# Substitutions in a minibinder against a RatA family toxin

The starting design was an 86-residue, three-helix minibinder that laid its second helix across the target, a type II toxin-antitoxin system RatA family toxin from Gammaproteobacteria (possibly one domain of it). All structures and outcomes here were predicted by a model, and none was measured.

Target sequence: MWRSASSHRWACSSCSATRSTSPSAEAVPHIERSALIPFPAADVYALVNDVERYPAFLPWCSATEILSKSETEVVARIDIAVRGRRETLVTRNRLTPTTAIDLEIIEGPFRRFEGRWLLTPLGDAGCRVDLGVSFELANRLVGAFASPFLHHIADRIVDAFAARARDVLG

Starting design: MTLKEFKKKLKKIAKKYVGKEENAEMRMILFLSEVNKLYKEFKEKKKKGDKNAEKEFEKELEKMLKEFEEVMKEFEEEEEEFEKKN

This is the structural model for those sequences.
């Protein structure tokens, strides 16, 4: 049974002990989180793909802007507000409706920051949501240090979308 | 860039992000992003093949990362204790 990891602490042991990394990602940190959401995969996919609504339910997201959009790709600016500071990411999302969203950060602080949302139907009424994230850092110590915090962020993001689904679809 | 300058810049970055404000995990990632940028600047400015300088910078980096993590854990533990008392 999958459980939300929203209560996880900043302990390194939970993020480093898994076999969730792919062989190609051993030189690049990789984080995976999953949750079971009691709503159809297509409906949850639509919430994940609705980047313009992120500021309404992601506490760290202060604004978004669609820079370009097609049937297979969305490029968006995402503003992060922390302690009154504003940081900006530009993401490119490649869409596989209603199954997957592959994202990369094309402007931002990390090289080769890539992510993947995967939505797997569980019958007619539910789905499993998987979020995987990989990134490249200039220094391996920074990468090892970052990994548990990226796990926590992934947990909170997945939990936020699950909560959003209950609010909007329920 | 000198080791002294590197240490000074690392401390400035840490001061931006340490604390008990909301979004602690996002603050940690932004802290690490800035540290990564600083380390790239060091790598670009150091003389090619200077292994001693790189080792000294890595030791200082590791020390700062451990100190920052320890301070952030103390804030988290204080929040839990405060919430239990209220």
């Amino acid at each position: 049974m999958w459980r939300s990891a929203s209560s996880h602490r900043w302990a390194c042991s939970s993020c480093s002990a898994t076999r969730s990394t792919s062989p190609s990602a051993e030189a690049v940190p990789h984080i995976e989180r999953s949750a079971l959401i009691p709503f159809p995969a297509a409906d949850v996919y639509a919430l994940v793909n609705d980047v313009e609504r992120y500021p309404a339910f992601l506490p760290w997201c202060s604004a978004t802007e669609i820079l370009s959009k097609s049937e297979t790709e969305v490029v968006a600016r995402i503003d992060i507000a922390v302690r009154g500071r504003r940081e900006t990411l530009v993401t490119r999302n490649r869409l596989t409706p209603t199954t997957a969203i592959d994202l990369e950060i094309i402007e931002g602080p990390f090289r080769r920051f890539e992510g993947r949302w995967l939505l797997t139907p569980l019958g007619d009424a539910g789905c499993r949501v998987d979020l995987g994230v990989s990134f490249e850092l200039a220094n391996r110590l920074v990468g090892a240090f970052a990994s548990p915090f990226l796990h926590h962020i992934a947990d909170r993001i997945v939990d936020a979308f699950a909560a959003r689904a209950r609010d909007v679809l329920g | 860039m000198t080791l002294k300058e590197f240490k000074k810049k690392l401390k400035k970055i840490a001061k931006k992000y340490v604390g008990k404000e909301e979004n602690a995990e996002m603050r940690m990632i932004l802290f690490l992003s800035e540290v990564n940028k600083l380390y790239k600047e060091f790598k670009e400015k150091k003389k090619k093949g200077d292994k001693n300088a790189e080792k000294e910078f890595e030791k200082e980096l590791e020390k700062m990362l451990k100190e920052f993590e320890e301070v952030m854990k103390e804030f988290e533990e204080e929040e839990e204790e405060f919430e239990k008392k209220n």

The binder's Ile29 and Leu32 sat against a hydrophobic target surface that included Phe110, Val142, Phe145 and Phe149, with support from helix 3. The binder's first loop met the target's Arg83. Each round modified the template, meaning the best design so far.

## Round 1: glutamate 21 to tyrosine, leucine 65 to isoleucine

This pair ranked lower than the starting design. Glu21 had formed a salt bridge with target Arg83, and Leu65 in helix 3 had touched target Val142 and Phe145. The variant could not be placed reliably, and neither substitution could be singled out.

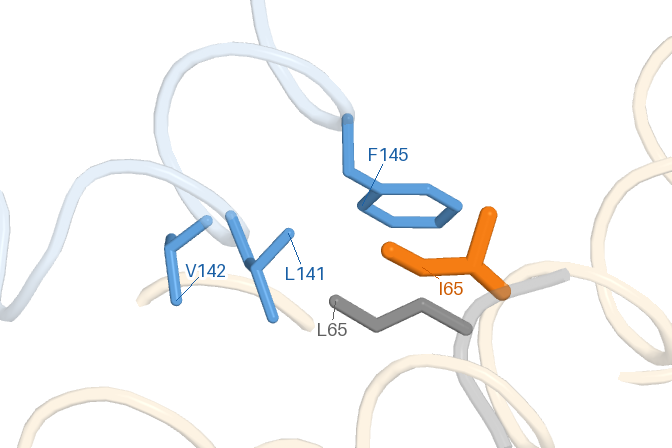
Leucine 65 (gray, old) to isoleucine (orange, new), beside target Leu141, Val142 and Phe145 (blue). Dashes in these pictures mark polar contacts in a single prediction; the description keeps to bonds found in a majority of the models.

## Round 2: alanine 24 to isoleucine, serine 33 to lysine

The calculation disfavored these helix 2 substitutions. Ala24 had lacked a lasting contact, while Ser33 had rested against target Pro109 and Phe110. Lysine may have crowded that spot, but no dependable pose emerged to show it.

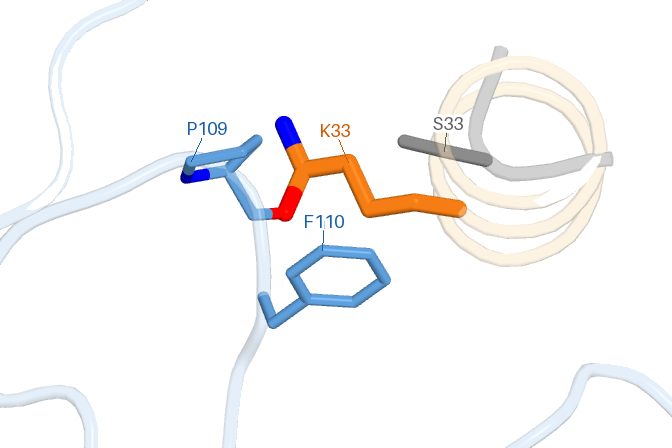
Serine 33 to lysine, beside target Pro109 and Phe110.

## Round 3: asparagine 36 to serine

Serine left the ranking about level, so the template stayed. This helix 2 position still touched target Leu137 but lost its hydrogen bond to the backbone of target Ala138, apparently at little cost.

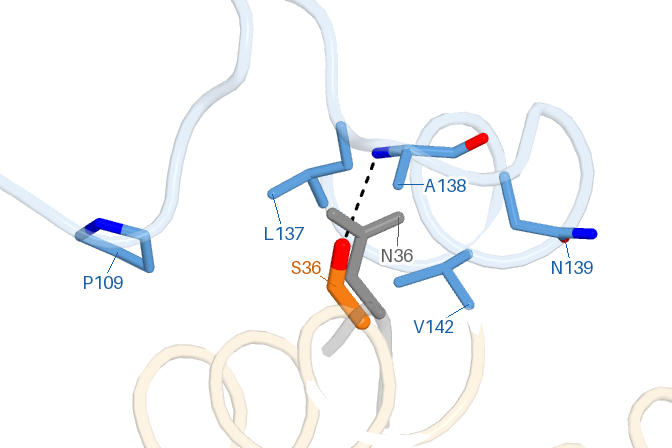
Asparagine 36 to serine, near target Leu137, Ala138 and Asn139.

## Round 4: glutamate 76 to tyrosine

Tyrosine made no appreciable difference and was not kept. It reached from helix 3 to target Phe149, where glutamate had made no consistent contact. Losses elsewhere, including binder Ile29 against target Leu150, may have offset the gain.

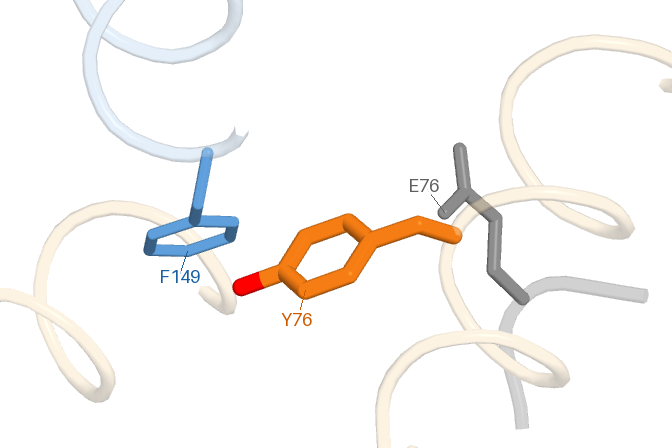
Glutamate 76 to tyrosine by target Phe149, with the old binder overlaid on the new pose.

## Round 5: valine 18 to aspartate, phenylalanine 31 to tryptophan

With these two, the modelled interaction got weaker. Loop residue Val18 had made a backbone hydrogen bond to target Arg83, while Phe31 in helix 2 had no stable target partner. The variant's placement was uncertain, leaving the cause unresolved.

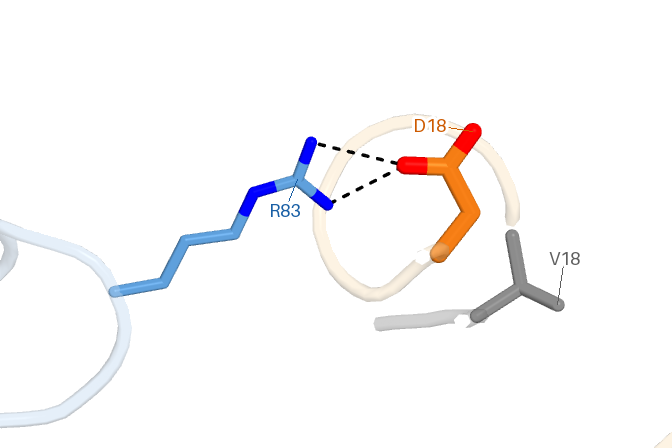
Valine 18 to aspartate, beside target Arg83.

## Round 6: lysine 40 to glutamate

The charge reversal ranked higher and became the template. Lys40 in helix 2 had held a positive charge near target Arg111. Glutamate formed a salt bridge there and kept the contact with target Ala138. Turning repulsion into attraction probably outweighed the loss of binder Glu21's bridge to target Arg83.

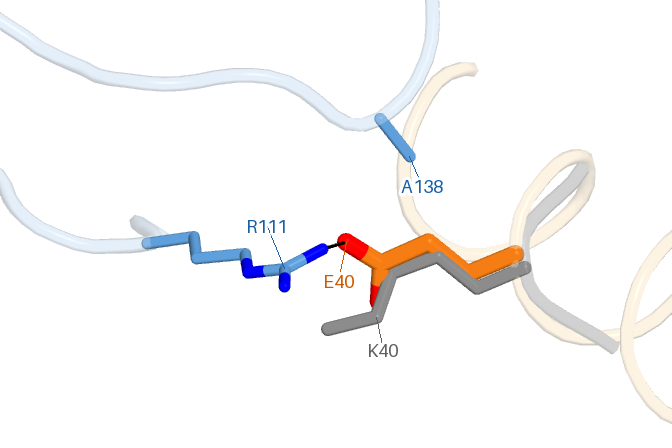
Lysine 40 to glutamate, with target Arg111 and Ala138.

## Round 7: leucine 32 to tryptophan

Tryptophan was strongly disfavored. Leucine had nestled among target Val142, Phe145 and Ala146. The much larger ring probably did not fit, although the variant gave no trustworthy pose.

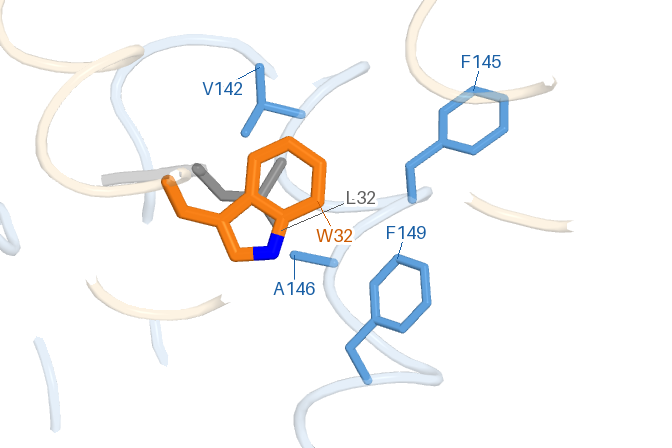
Leucine 32 to tryptophan, among target Val142, Phe145, Ala146 and Phe149.

## Round 8: leucine 61 to lysine

Lysine weakened the modelled interaction. Leu61 in helix 3 had leaned on target Asn139 and Val142. The new arrangement was unclear, but burying a charge there would plausibly be costly.

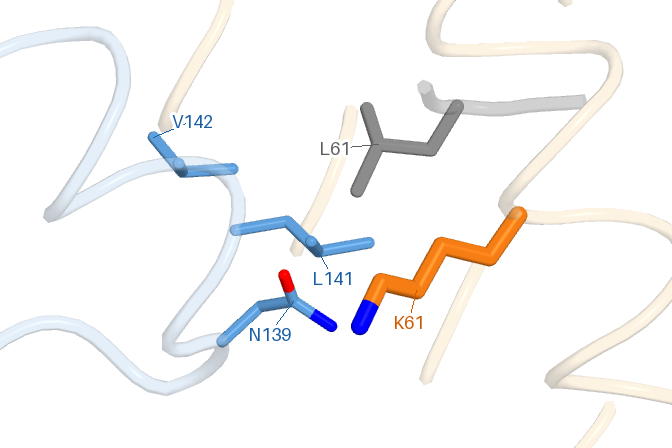
Leucine 61 to lysine near target Asn139, Leu141 and Val142, with the variant overlaid on the earlier pose.

## Round 9: isoleucine 29 to asparagine

The asparagine variant ranked far lower. Ile29 had contacted target Phe110, Phe149, Leu150 and Ile153, and no convincing pose remained without it. A polar amide would likely find few hydrogen-bond partners on this greasy surface.

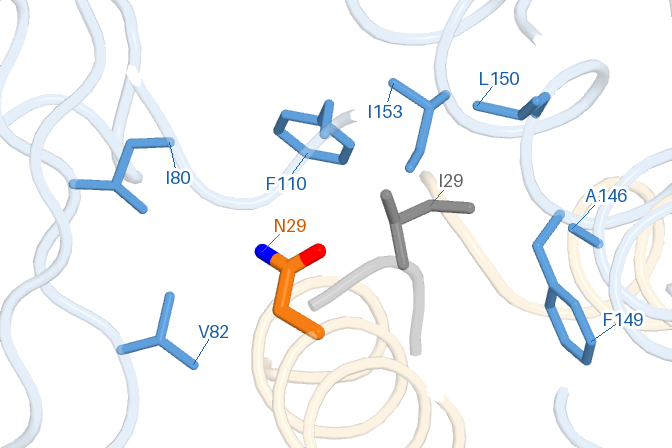
Isoleucine 29 to asparagine near target Phe110, Phe149, Leu150 and Ile153, with the variant overlaid on the earlier pose.

## Round 10: glycine 19 to glutamine

Glutamine was disfavored by the calculation. Gly19 had only grazed target Arg83, and the variant had no reliable placement, so contacts explained little. The loop may have needed glycine's backbone freedom.

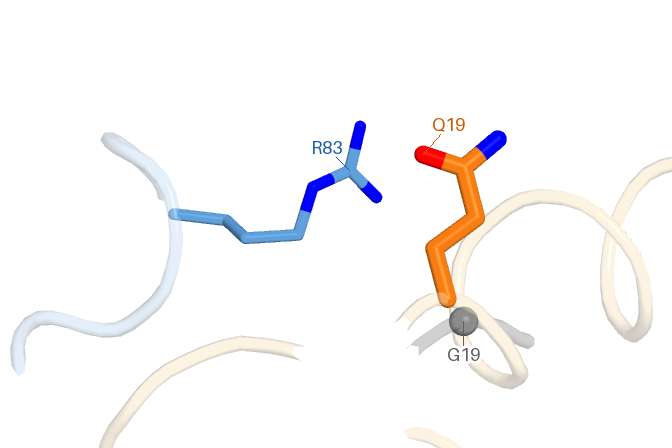
Glycine 19 to glutamine, near target Arg83.

## Round 11: isoleucine 29 to leucine, lysine 43 to glutamine

Together these made the modelled interaction much stronger, and both entered the template. Leu29 kept target Phe149 and Leu150, exchanging Phe110 and Ile153 for Ala146. Farther along helix 2, Gln43 gave up lysine's faint contact with target Ala138.

The binder also shifted, bringing its helix 1 residues Lys7, Leu10 and Ala14 onto target Leu141, Phe145 and Phe149, respectively. This added hydrophobic coverage may explain the gain, though neither substitution was tested alone.

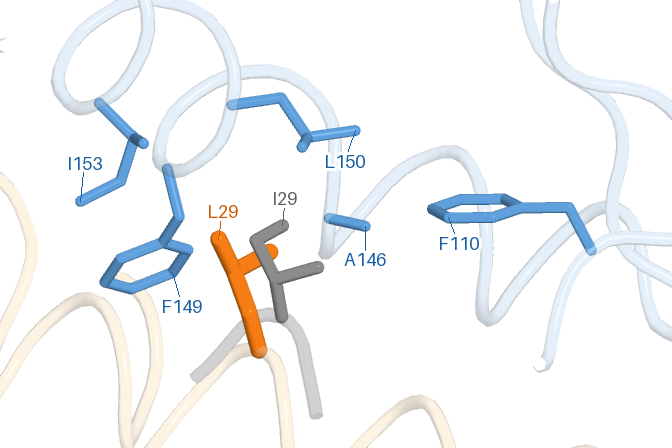
Isoleucine 29 to leucine, among target Phe110, Ala146, Phe149, Leu150 and Ile153.

## Round 12: leucine 32 to tyrosine

Tyrosine ranked far below the new template. It retained target Val142 and reached Leu137 but left Phe145 and Ala146, while binder Glu22 lost its hold on target Trp60. As with tryptophan, an aromatic ring seemed too bulky here.

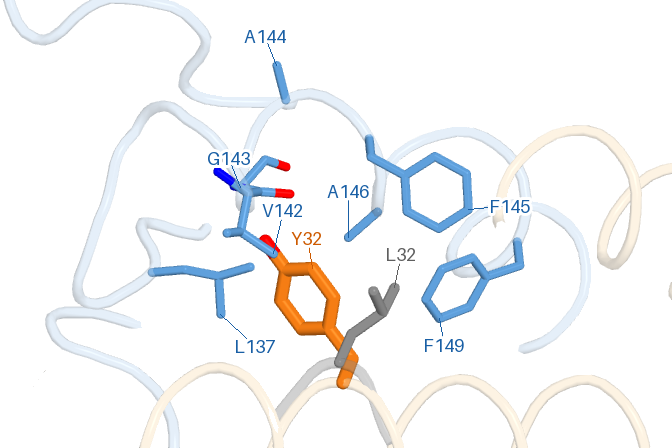
Leucine 32 to tyrosine, near target Leu137, Val142, Phe145 and Ala146.

## Round 13: leucine 10 to glycine

The modelled interaction became much weaker with glycine. Leu10 had lain against target Phe145, which glycine scarcely reached. Besides removing hydrophobic packing, glycine may have destabilized helix 1.

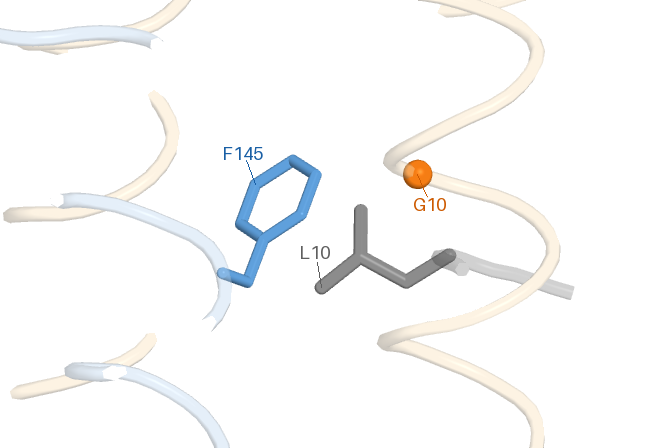
Leucine 10 to glycine, beside target Phe145.

## Round 14: asparagine 36 to serine

This time the calculation favored serine, and it was carried forward. In this template Asn36 had touched only target Leu137. Serine kept that contact, added Val142, and hydrogen-bonded to the target backbone at Ala138 and Asn139. The contrast with round 3 suggested that the shifted pose suited a shorter polar side chain.

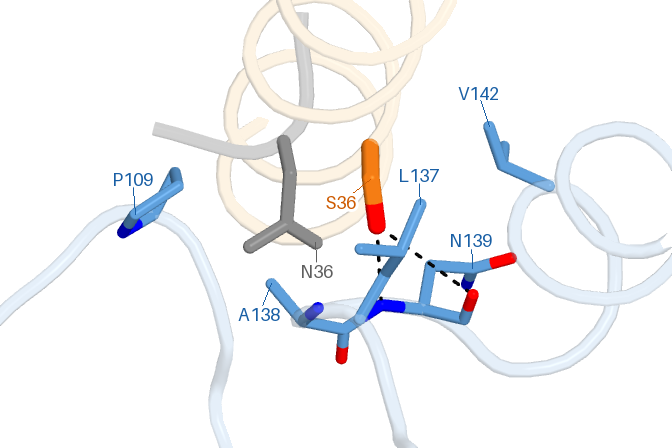
Asparagine 36 to serine, with target Leu137, Ala138, Asn139 and Val142.

## Round 15: glycine 19 to isoleucine, glutamine 43 to serine

The combination ranked lower and was dropped. Gly19 had brushed target His152 and Arg156, and Ile19 gained a backbone hydrogen bond to the latter. Ser43 lost glutamine's marginal contact with target Asn139. Binder Phe6 and Lys7 also came away from target Leu141, a possible cost that could not be assigned to either substitution.

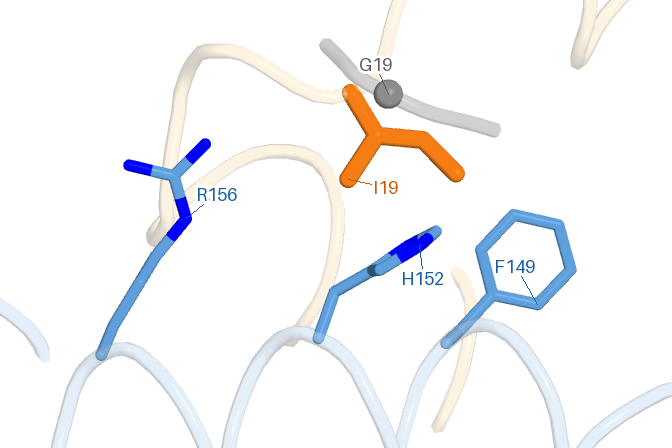
Glycine 19 to isoleucine, near target Phe149, His152 and Arg156.

## The final design

The best design, from round 14, ranked far higher than the start and had a confidently predicted interface. It carried isoleucine 29 to leucine, asparagine 36 to serine, lysine 40 to glutamate and lysine 43 to glutamine.

Final sequence: MTLKEFKKKLKKIAKKYVGKEENAEMRMLLFLSEVSKLYEEFQEKKKKGDKNAEKEFEKELEKMLKEFEEVMKEFEEEEEEFEKKN

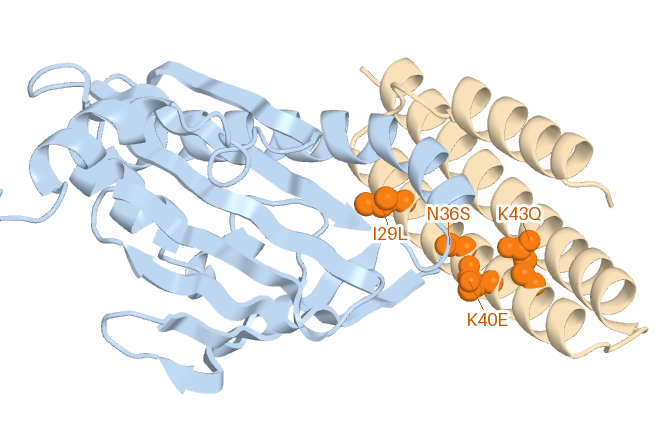
The final complex, with the target pale blue, the binder pale orange and side chains that differ from the start as orange spheres.

## What this target wants from a binder

The predictions favored medium-sized aliphatic side chains against the target's hydrophobic helical face. In the final design, binder Leu10 met target Val142 and Phe145, Leu29 met target Ile153, and Leu32 met target Val142, Ala146 and Phe149.

At the edge, they favored a small hydrogen-bonding residue at binder position 36, once the pose had shifted, and glutamate over lysine at 40. Glu40 first paired with target Arg111 but ended up hydrogen-bonded to target Asn139.

The clearest things to avoid in the binder were large aromatics at 32, a polar amide at 29 and glycine at 10. Lysine at 61 was also disfavored, as were both variants that replaced Gly19.